The binder covers a patch of its target, a DUF952 domain-containing protein from Microbotryum, where a largely hydrophobic N-terminal helix lies beside a mix of aromatic and charged side chains. The binder is a helical miniprotein of 63 residues.

Target sequence: MLKSLMGLFSKASSSAGASSSAPPTYVYKLVTHPTVNQRYAFPIPIPASHEFAISELDAKASGDGFIHLSMADQVQGTLERFFPQDQIVTLLKVDFGRLAGFKVVKWEKASNGQEYPHLYAVSLEGEYIDSFRELARGDEGRQPWAEVIEKARREGWLQH

Starting binder: PPLLTPRRIFDLAENLYEAMKDGRITAGDVVEAWRKMSPEEREILLEILALYPIIKAIREAAQ

Structure prediction before any mutation:
Amino acid sequence: MLKSLMGLFSKASSSAGASSSAPPTYVYKLVTHPTVNQRYAFPIPIPASHEFAISELDAKASGDGFIHLSMADQVQGTLERFFPQDQIVTLLKVDFGRLAGFKVVKWEKASNGQEYPHLYAVSLEGEYIDSFRELARGDEGRQPWAEVIEKARREGWLQH
Amino acid sequence: PPLLTPRRIFDLAENLYEAMKDGRITAGDVVEAWRKMSPEEREILLEILALYPIIKAIREAAQ
């Protein structure tokens, strides 16, 4: 029974910075494919212990000490800014309530003025992944990300 | 399952570092929690505290 220990950490819940908003149910992590024809860069089903570490893209953001996540309404913009040439990107749907029980997520302003969830941890484990979805653009990659994301939203997969 | 795996202990050490850096947990909070903890909980907290300087070094090097 770990009531006193976990009570210390529940006082410190780190969704701070957005005090007027309810926390989300899900946050999202984009994972690149090495090539258009390659299967996923992780085992399927994803093992609970599988580690998604700080990516090369995360590190390019000036050596940030966190993993970049997105809210549901931020996924399209992130795809357009950082994946404009990719035909396929995988989106990991992360259970925020479970994640925040053990790890720290902070909402911090990016250069565009929007606040994004940043996971202050060396890795994100498979146990936190609710599901994933391959986002593939048709028309040899000419299909806008907006259409791909709207489909995911209409189908009910991309949820707040 | 085990109460806390090594991964979970590491995660709580990262959490503690961030919380103390941000002022969300103070040294006084840790002392007060210690007073209420069972012996098993105290041993886990000591493991967390032993990782704290390593976590601090990792986080500060990543800035």
């Amino acid at each position: 029974m770990l009531k006193s220990l976990m009570g210390l950490f529940s006082k410190a819940s780190s969704s701070a910075g957005a005090s007027s908003s309810a926390p989300p149910t899900y946050v999202y992590k984009l994972v690149t494919h090495p090539t258009v024809n390659q299967r996923y860069a992780f085992p399927i089903p994803i093992p609970a212990s599988h580690e998604f570490a700080i990516s090369e893209l995360d590190a390019k953001a000036s050596g940030d000490g966190f993993i970049h996540l997105s809210m549901a309404d931020q996924v399209q913009g992130t795809l357009e800014r950082f994946f404009p040439q990719d035909q396929i990107v995988t989106l990991l749907k992360v259970d925020f309530g479970r994640l925040a029980g053990f790890k720290v997520v902070k909402w911090e302003k990016a250069s565009n003025g929007q606040e994004y969830p940043h996971l202050y941890a060396v890795s994100l484990e498979g146990e936190y992944i609710d599901s994933f979805r391959e986002l593939a653009r048709g028309d040899e990659g000419r299909q806008p990300w907006a259409e791909v994301i709207e489909k995911a939203r209409r189908e009910g997969w991309l949820q707040h | 399952p085990p109460l806390l795996t090594p991964r979970r202990i590491f995660d709580l050490a990262e959490n503690l570092y961030e919380a103390m850096k941000d002022g969300r947990i103070t040294a006084g909070d840790v002392v007060e929690a210690w007073r209420k903890m069972s012996p098993e909980e105290r041993e886990i907290l000591l493991e967390i505290l032993a990782l704290y300087p390593i976590i601090k070094a990792i986080r500060e090097a990543a800035q």

All structures and outcomes here are computed predictions, with no laboratory measurement behind them. Each step mutates the baseline, the best binder so far, and is compared with it.

What does D11S do in the binder's first helix? Predicted affinity is much higher, and the variant becomes the baseline. The aspartate forms a salt bridge with target K103 but sits near the like charge of target E125. Serine hydrogen-bonds to that lysine and still packs against target F102, so it probably keeps a useful polar contact while removing the repulsion.

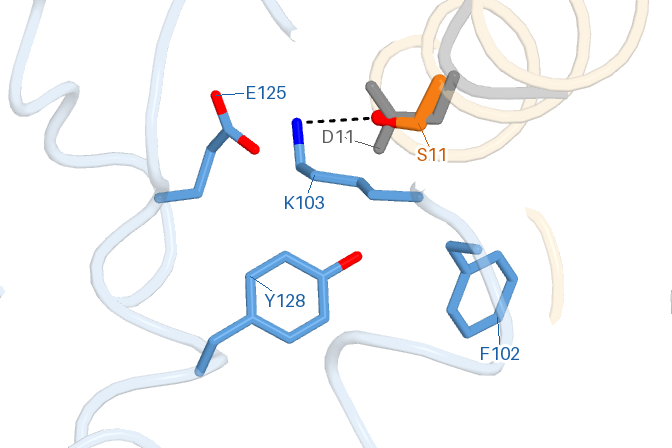
D11S is shown with target F102, K103, E125 and Y128, with the old side chain gray, the new one orange and target residues blue. Only one of the repeated predictions is pictured each time, with dashes for its possible hydrogen bonds; a bond that most other predictions lack is treated as absent in the text.

How does R8Q fare, in the same helix? It falls far behind in the prediction and is dropped. The arginine, though near target R98, packs on target F102 and forms a salt bridge with target E127. The variant has no reliable placement, suggesting that this baseline depends on the arginine's contacts.

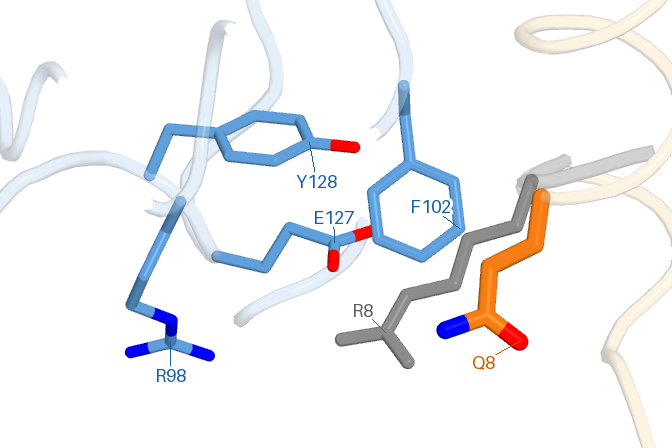
R8Q is overlaid on the earlier design's pose, near target R98, F102, E127 and Y128.

What about L4P/K36M? The pair is expected to hurt greatly and is discarded. Binder L4, in the opening loop, rests against target L2 and F102, while the backbone of binder K36 hydrogen-bonds to target S4. Proline could shorten the hydrophobic reach and stiffen the loop, but the variant's position is uncertain and neither mutation is isolated.

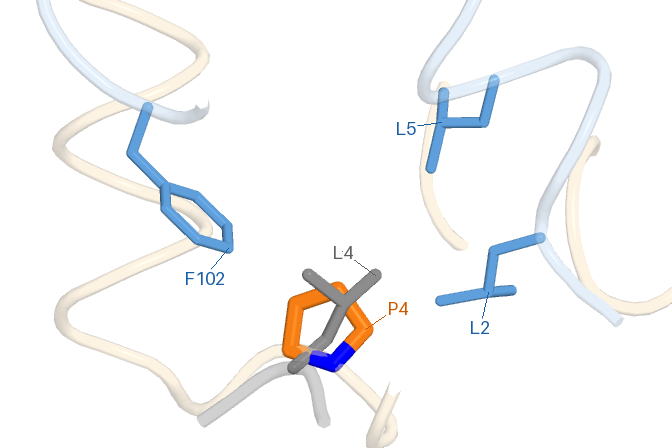
L4P is shown with target L2, L5 and F102.

How does L3I/E14R/E41D/I44W compare? It is predicted to bind far worse, with no dependable arrangement, and the baseline stands. Binder L3 and I44 pack on target L2, E14 pairs with target K103, and E41 in the third helix hydrogen-bonds to the backbone of target K3, S4 and L5. Aspartate may fall short of that backbone, arginine may repel the lysine, or tryptophan may crowd the site.

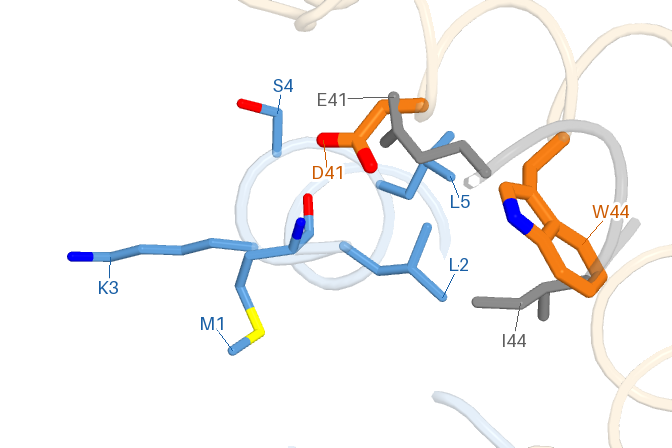
E41D and I44W appear beside target M1, L2, K3, S4 and L5.

Does V30I, in the second helix, change anything? Predicted affinity is about the same, so valine stays. Both side chains only graze target L8, and the extra carbon apparently finds little to pack against.

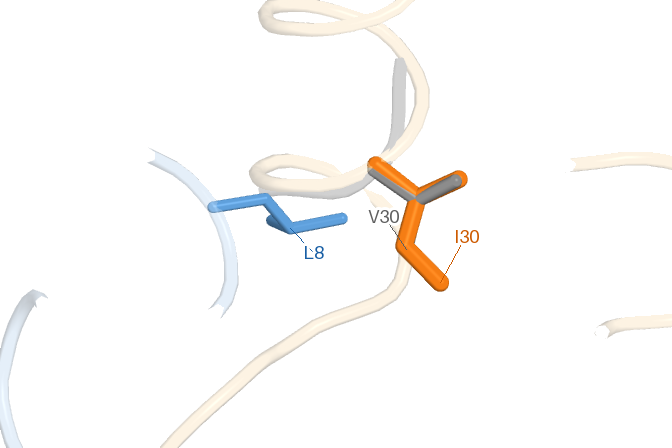
V30I is shown next to target L8.

What follows from R7S/E18I in the first helix? It comes out ahead in the prediction and becomes the baseline. Serine gives up most of the arginine's contact with target E125. Isoleucine loses the glutamate's salt bridge to target K106 but still packs on target V104 and Y120. A nonpolar side chain plausibly suits those neighbors, though the gain belongs to the pair.

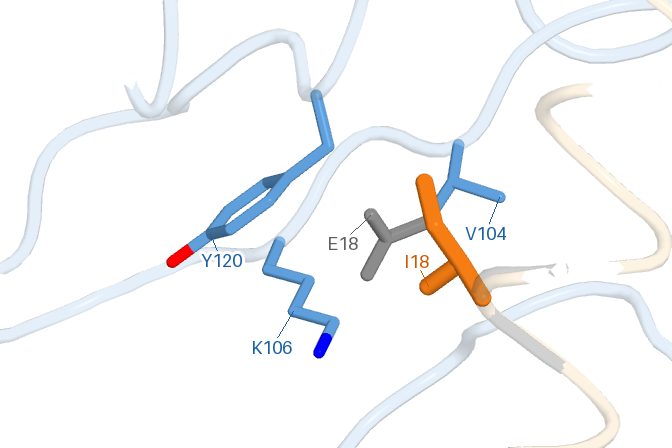
E18I is shown among target V104, K106 and Y120.

And A19G/L45H? The prediction hardly moves, and neither is kept. Glycine gives up a faint touch on target A12, and histidine packs on target L5 as leucine did. Binder D29's salt bridge to target K11 and binder R24's hydrogen bond to the backbone of target A12 also disappear, suggesting that these contacts are not essential.

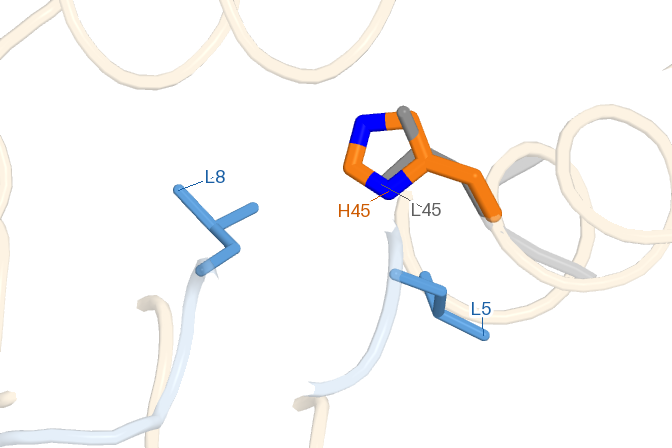
L45H appears with target L5 and L8.

What happens with P6D/R8Q/R24N/P53R? This variant is predicted to bind better, and all four mutations carry forward. Binder Q8 packs on target F102 and hydrogen-bonds to target E127 in place of the salt bridge. R24N, in a loop, loses the hydrogen bond to target A12 but removes a positive charge near target K106, which may be a relief. Binder positions 6 and 53 make no lasting contact before or after. Since R8Q alone was strongly disfavored on an earlier baseline, its effect seems to depend on the surrounding sequence.

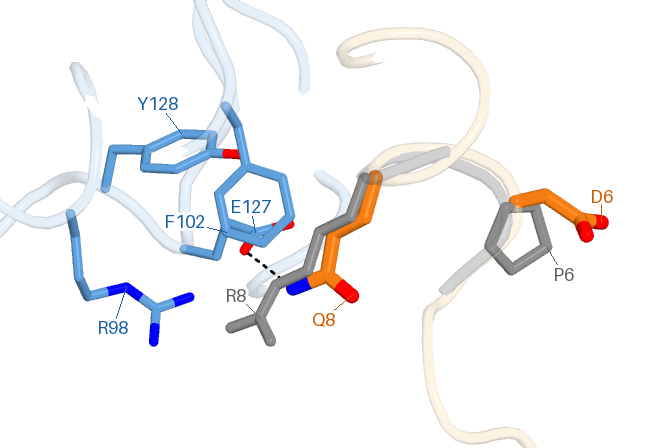
R8Q and P6D are shown with target R98, F102, E127 and Y128.

Where does L12V/N15W land? Far behind in the prediction, so it is set aside. In the first helix, binder L12 nestles among target M6, F9 and F102, while N15 packs on target F9 and V104 and hydrogen-bonds to the backbone of target F102. The variant's docking is uncertain, but valine could leave a gap, and tryptophan may be too large to reproduce that bond.

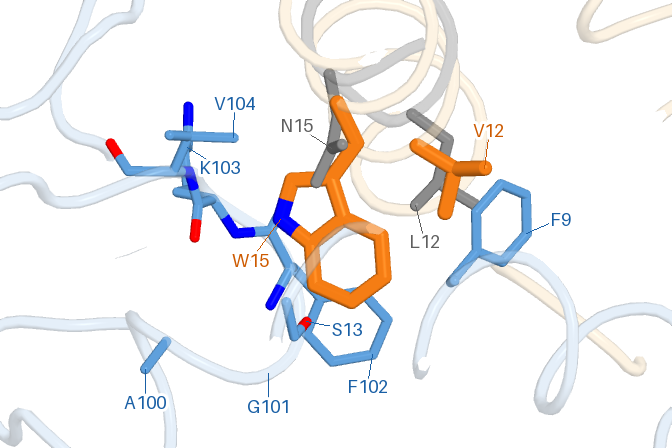
N15W and L12V are shown with target F9, G101, F102, K103 and V104.

What is the effect of A33G in the second helix? Predicted binding is essentially level, and alanine remains. Glycine loses the methyl group's contact with target L8, which evidently contributes little.

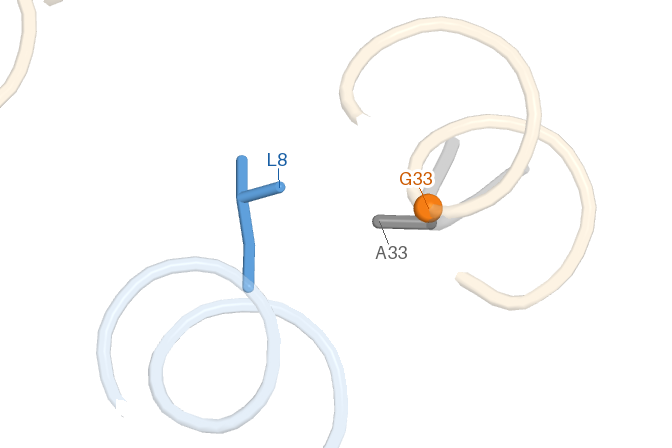
A33G is shown beside target L8.

How about E14G/M37L? Predicted affinity is much lower, and the baseline is unchanged. Glycine loses the glutamate's packing on target A121 and its hydrogen bond to the backbone of target V122, and may loosen the first helix. Leucine, in a loop, keeps methionine's contacts with target S4 and L5. That makes E14G the likelier cause, although hydrogen bonds from binder S11 and K36 vanish too and neither mutation is tested alone.

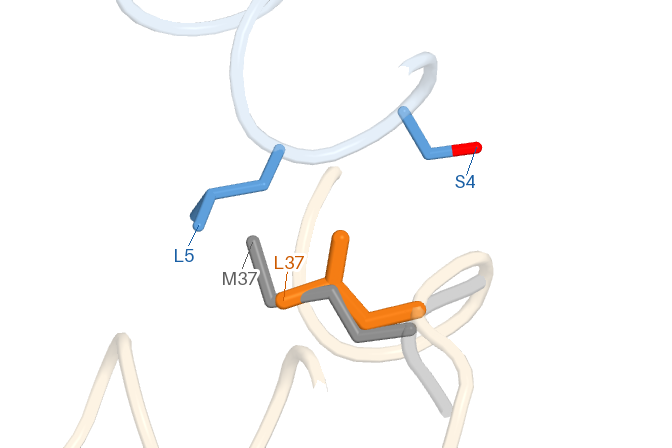
M37L appears with target S4 and L5.

What comes of Q8Y/S11D/N15Q/E41Y? The set is expected to hurt severely and is not adopted. All four original residues hydrogen-bond to the target: to E127, K103, the F102 backbone and the N-terminal backbone, respectively. The model cannot place the variant with confidence. Restoring the aspartate disfavored in the first step may contribute, as may the larger side chains at the other sites.

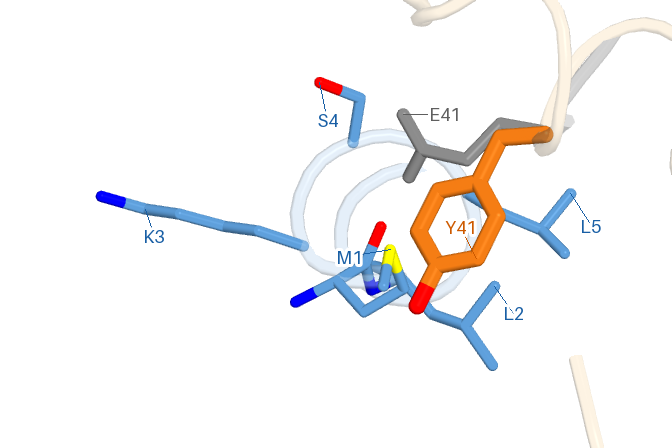
E41Y is overlaid on the earlier design's pose, beside target M1, L2, K3, S4 and L5.

How does L12F/D29Y perform? It is predicted to bind much worse and is dropped. Phenylalanine may fit poorly in leucine's place among target M6, F9 and F102, and tyrosine cannot keep the salt bridge to target K11. That bridge has been lost harmlessly before, which points toward L12F, but no trustworthy structure confirms this.

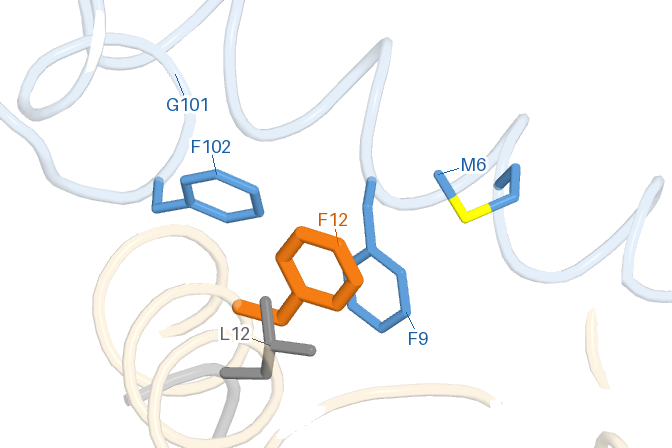
L12F is shown among target M6, F9, G101 and F102.

What does S7Y/L12W/N24T/M37N bring? Predicted affinity drops sharply, with no settled binding mode, and the baseline holds. Binder S7 and N24 only brush the target, whereas L12 and M37 pack against it. Tryptophan may overfill the space by target F9 and F102, and asparagine is a polar partner for target L5, but their effects cannot be separated.

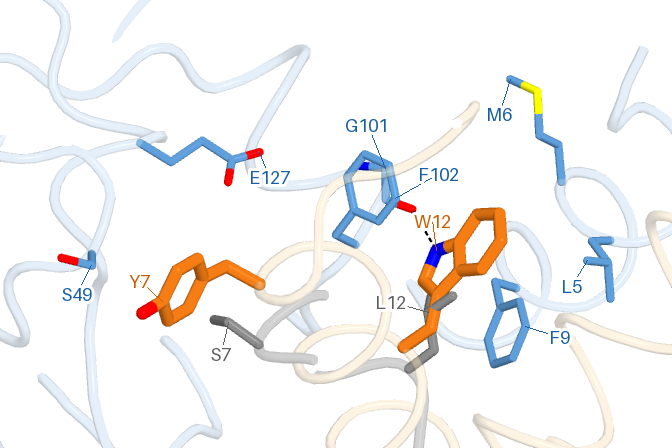
L12W and S7Y appear with target L5, M6, F9, F102 and E127.

What does V30I do on the present baseline? Again it makes little predicted difference and is not kept. Isoleucine, like valine, sits at the very edge of contact with target L8.

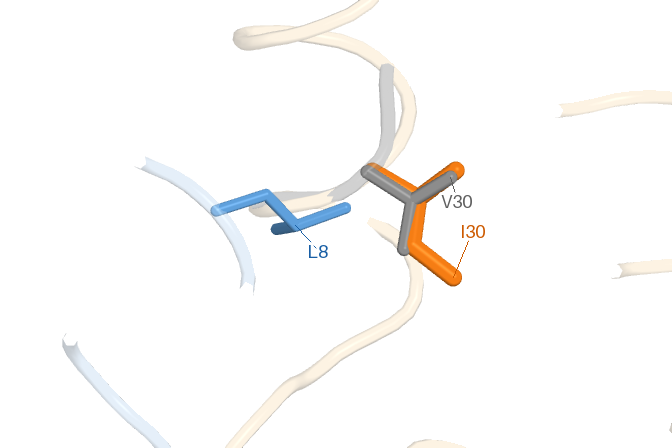
V30I is shown near target L8.

How does L12M/N24H/E41Y/R59F turn out? It comes out far behind in the prediction and is discarded. Methionine keeps leucine's partners and adds target L5, histidine merely skims target K11, and phenylalanine gains packing on target G65, A121 and V122. Tyrosine hydrogen-bonds to the backbone of target L2, replacing glutamate's bonds to target K3, S4 and L5. Glutamate probably caps the start of that target helix, where exposed backbone NH groups welcome a negative charge, and the new packing may not make up for its loss.

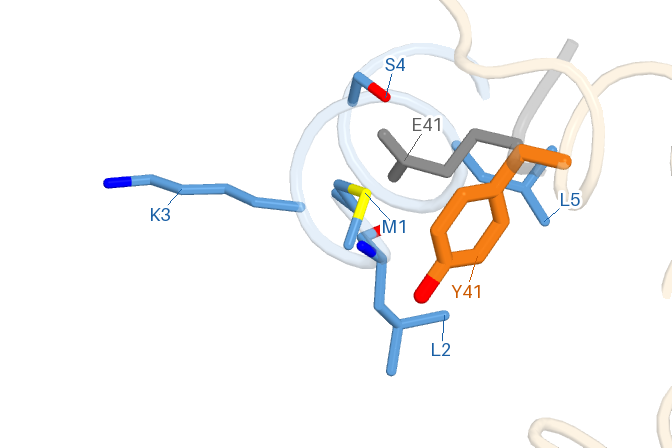
E41Y is shown with target M1, L2, K3, S4 and L5.

The best design overall carries P6D/R7S/R8Q/D11S/E18I/R24N/P53R. It is predicted to bind far better than the start, and its interface is modelled with confidence.

Final binder: PPLLTDSQIFSLAENLYIAMKDGNITAGDVVEAWRKMSPEEREILLEILALYRIIKAIREAAQ

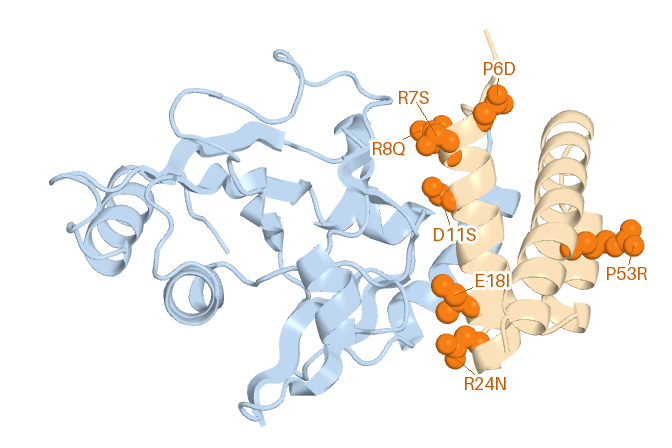
The final complex shows the target in pale blue and the binder in pale orange, with side chains that differ from the start as orange spheres.

The predictions favor a binder that covers the target's hydrophobic L2, L5, M6, F9 and F102 with aliphatic side chains, notably leucine at binder positions 4 and 12. Around these, they favor hydrogen bonds to the target's backbone: from binder E41 to the start of the N-terminal helix, from N15 to target F102, and from E14 to target V122. Every variant altering one of these five binder positions falls far behind, though always with other mutations present.

The clearest single preference is neutral serine over aspartate at binder position 11, between target K103 and E125. Isoleucine at binder position 18 fits beside target V104 and Y120, and position 8 takes arginine or, in the right context, glutamine toward target E127. Binder positions 19, 30, 33 and 45 tolerate the changes tried. The predictions argue against aromatic bulk at binder positions 12, 15 and 41, an acid near target E125, and trading backbone hydrogen bonds for extra packing.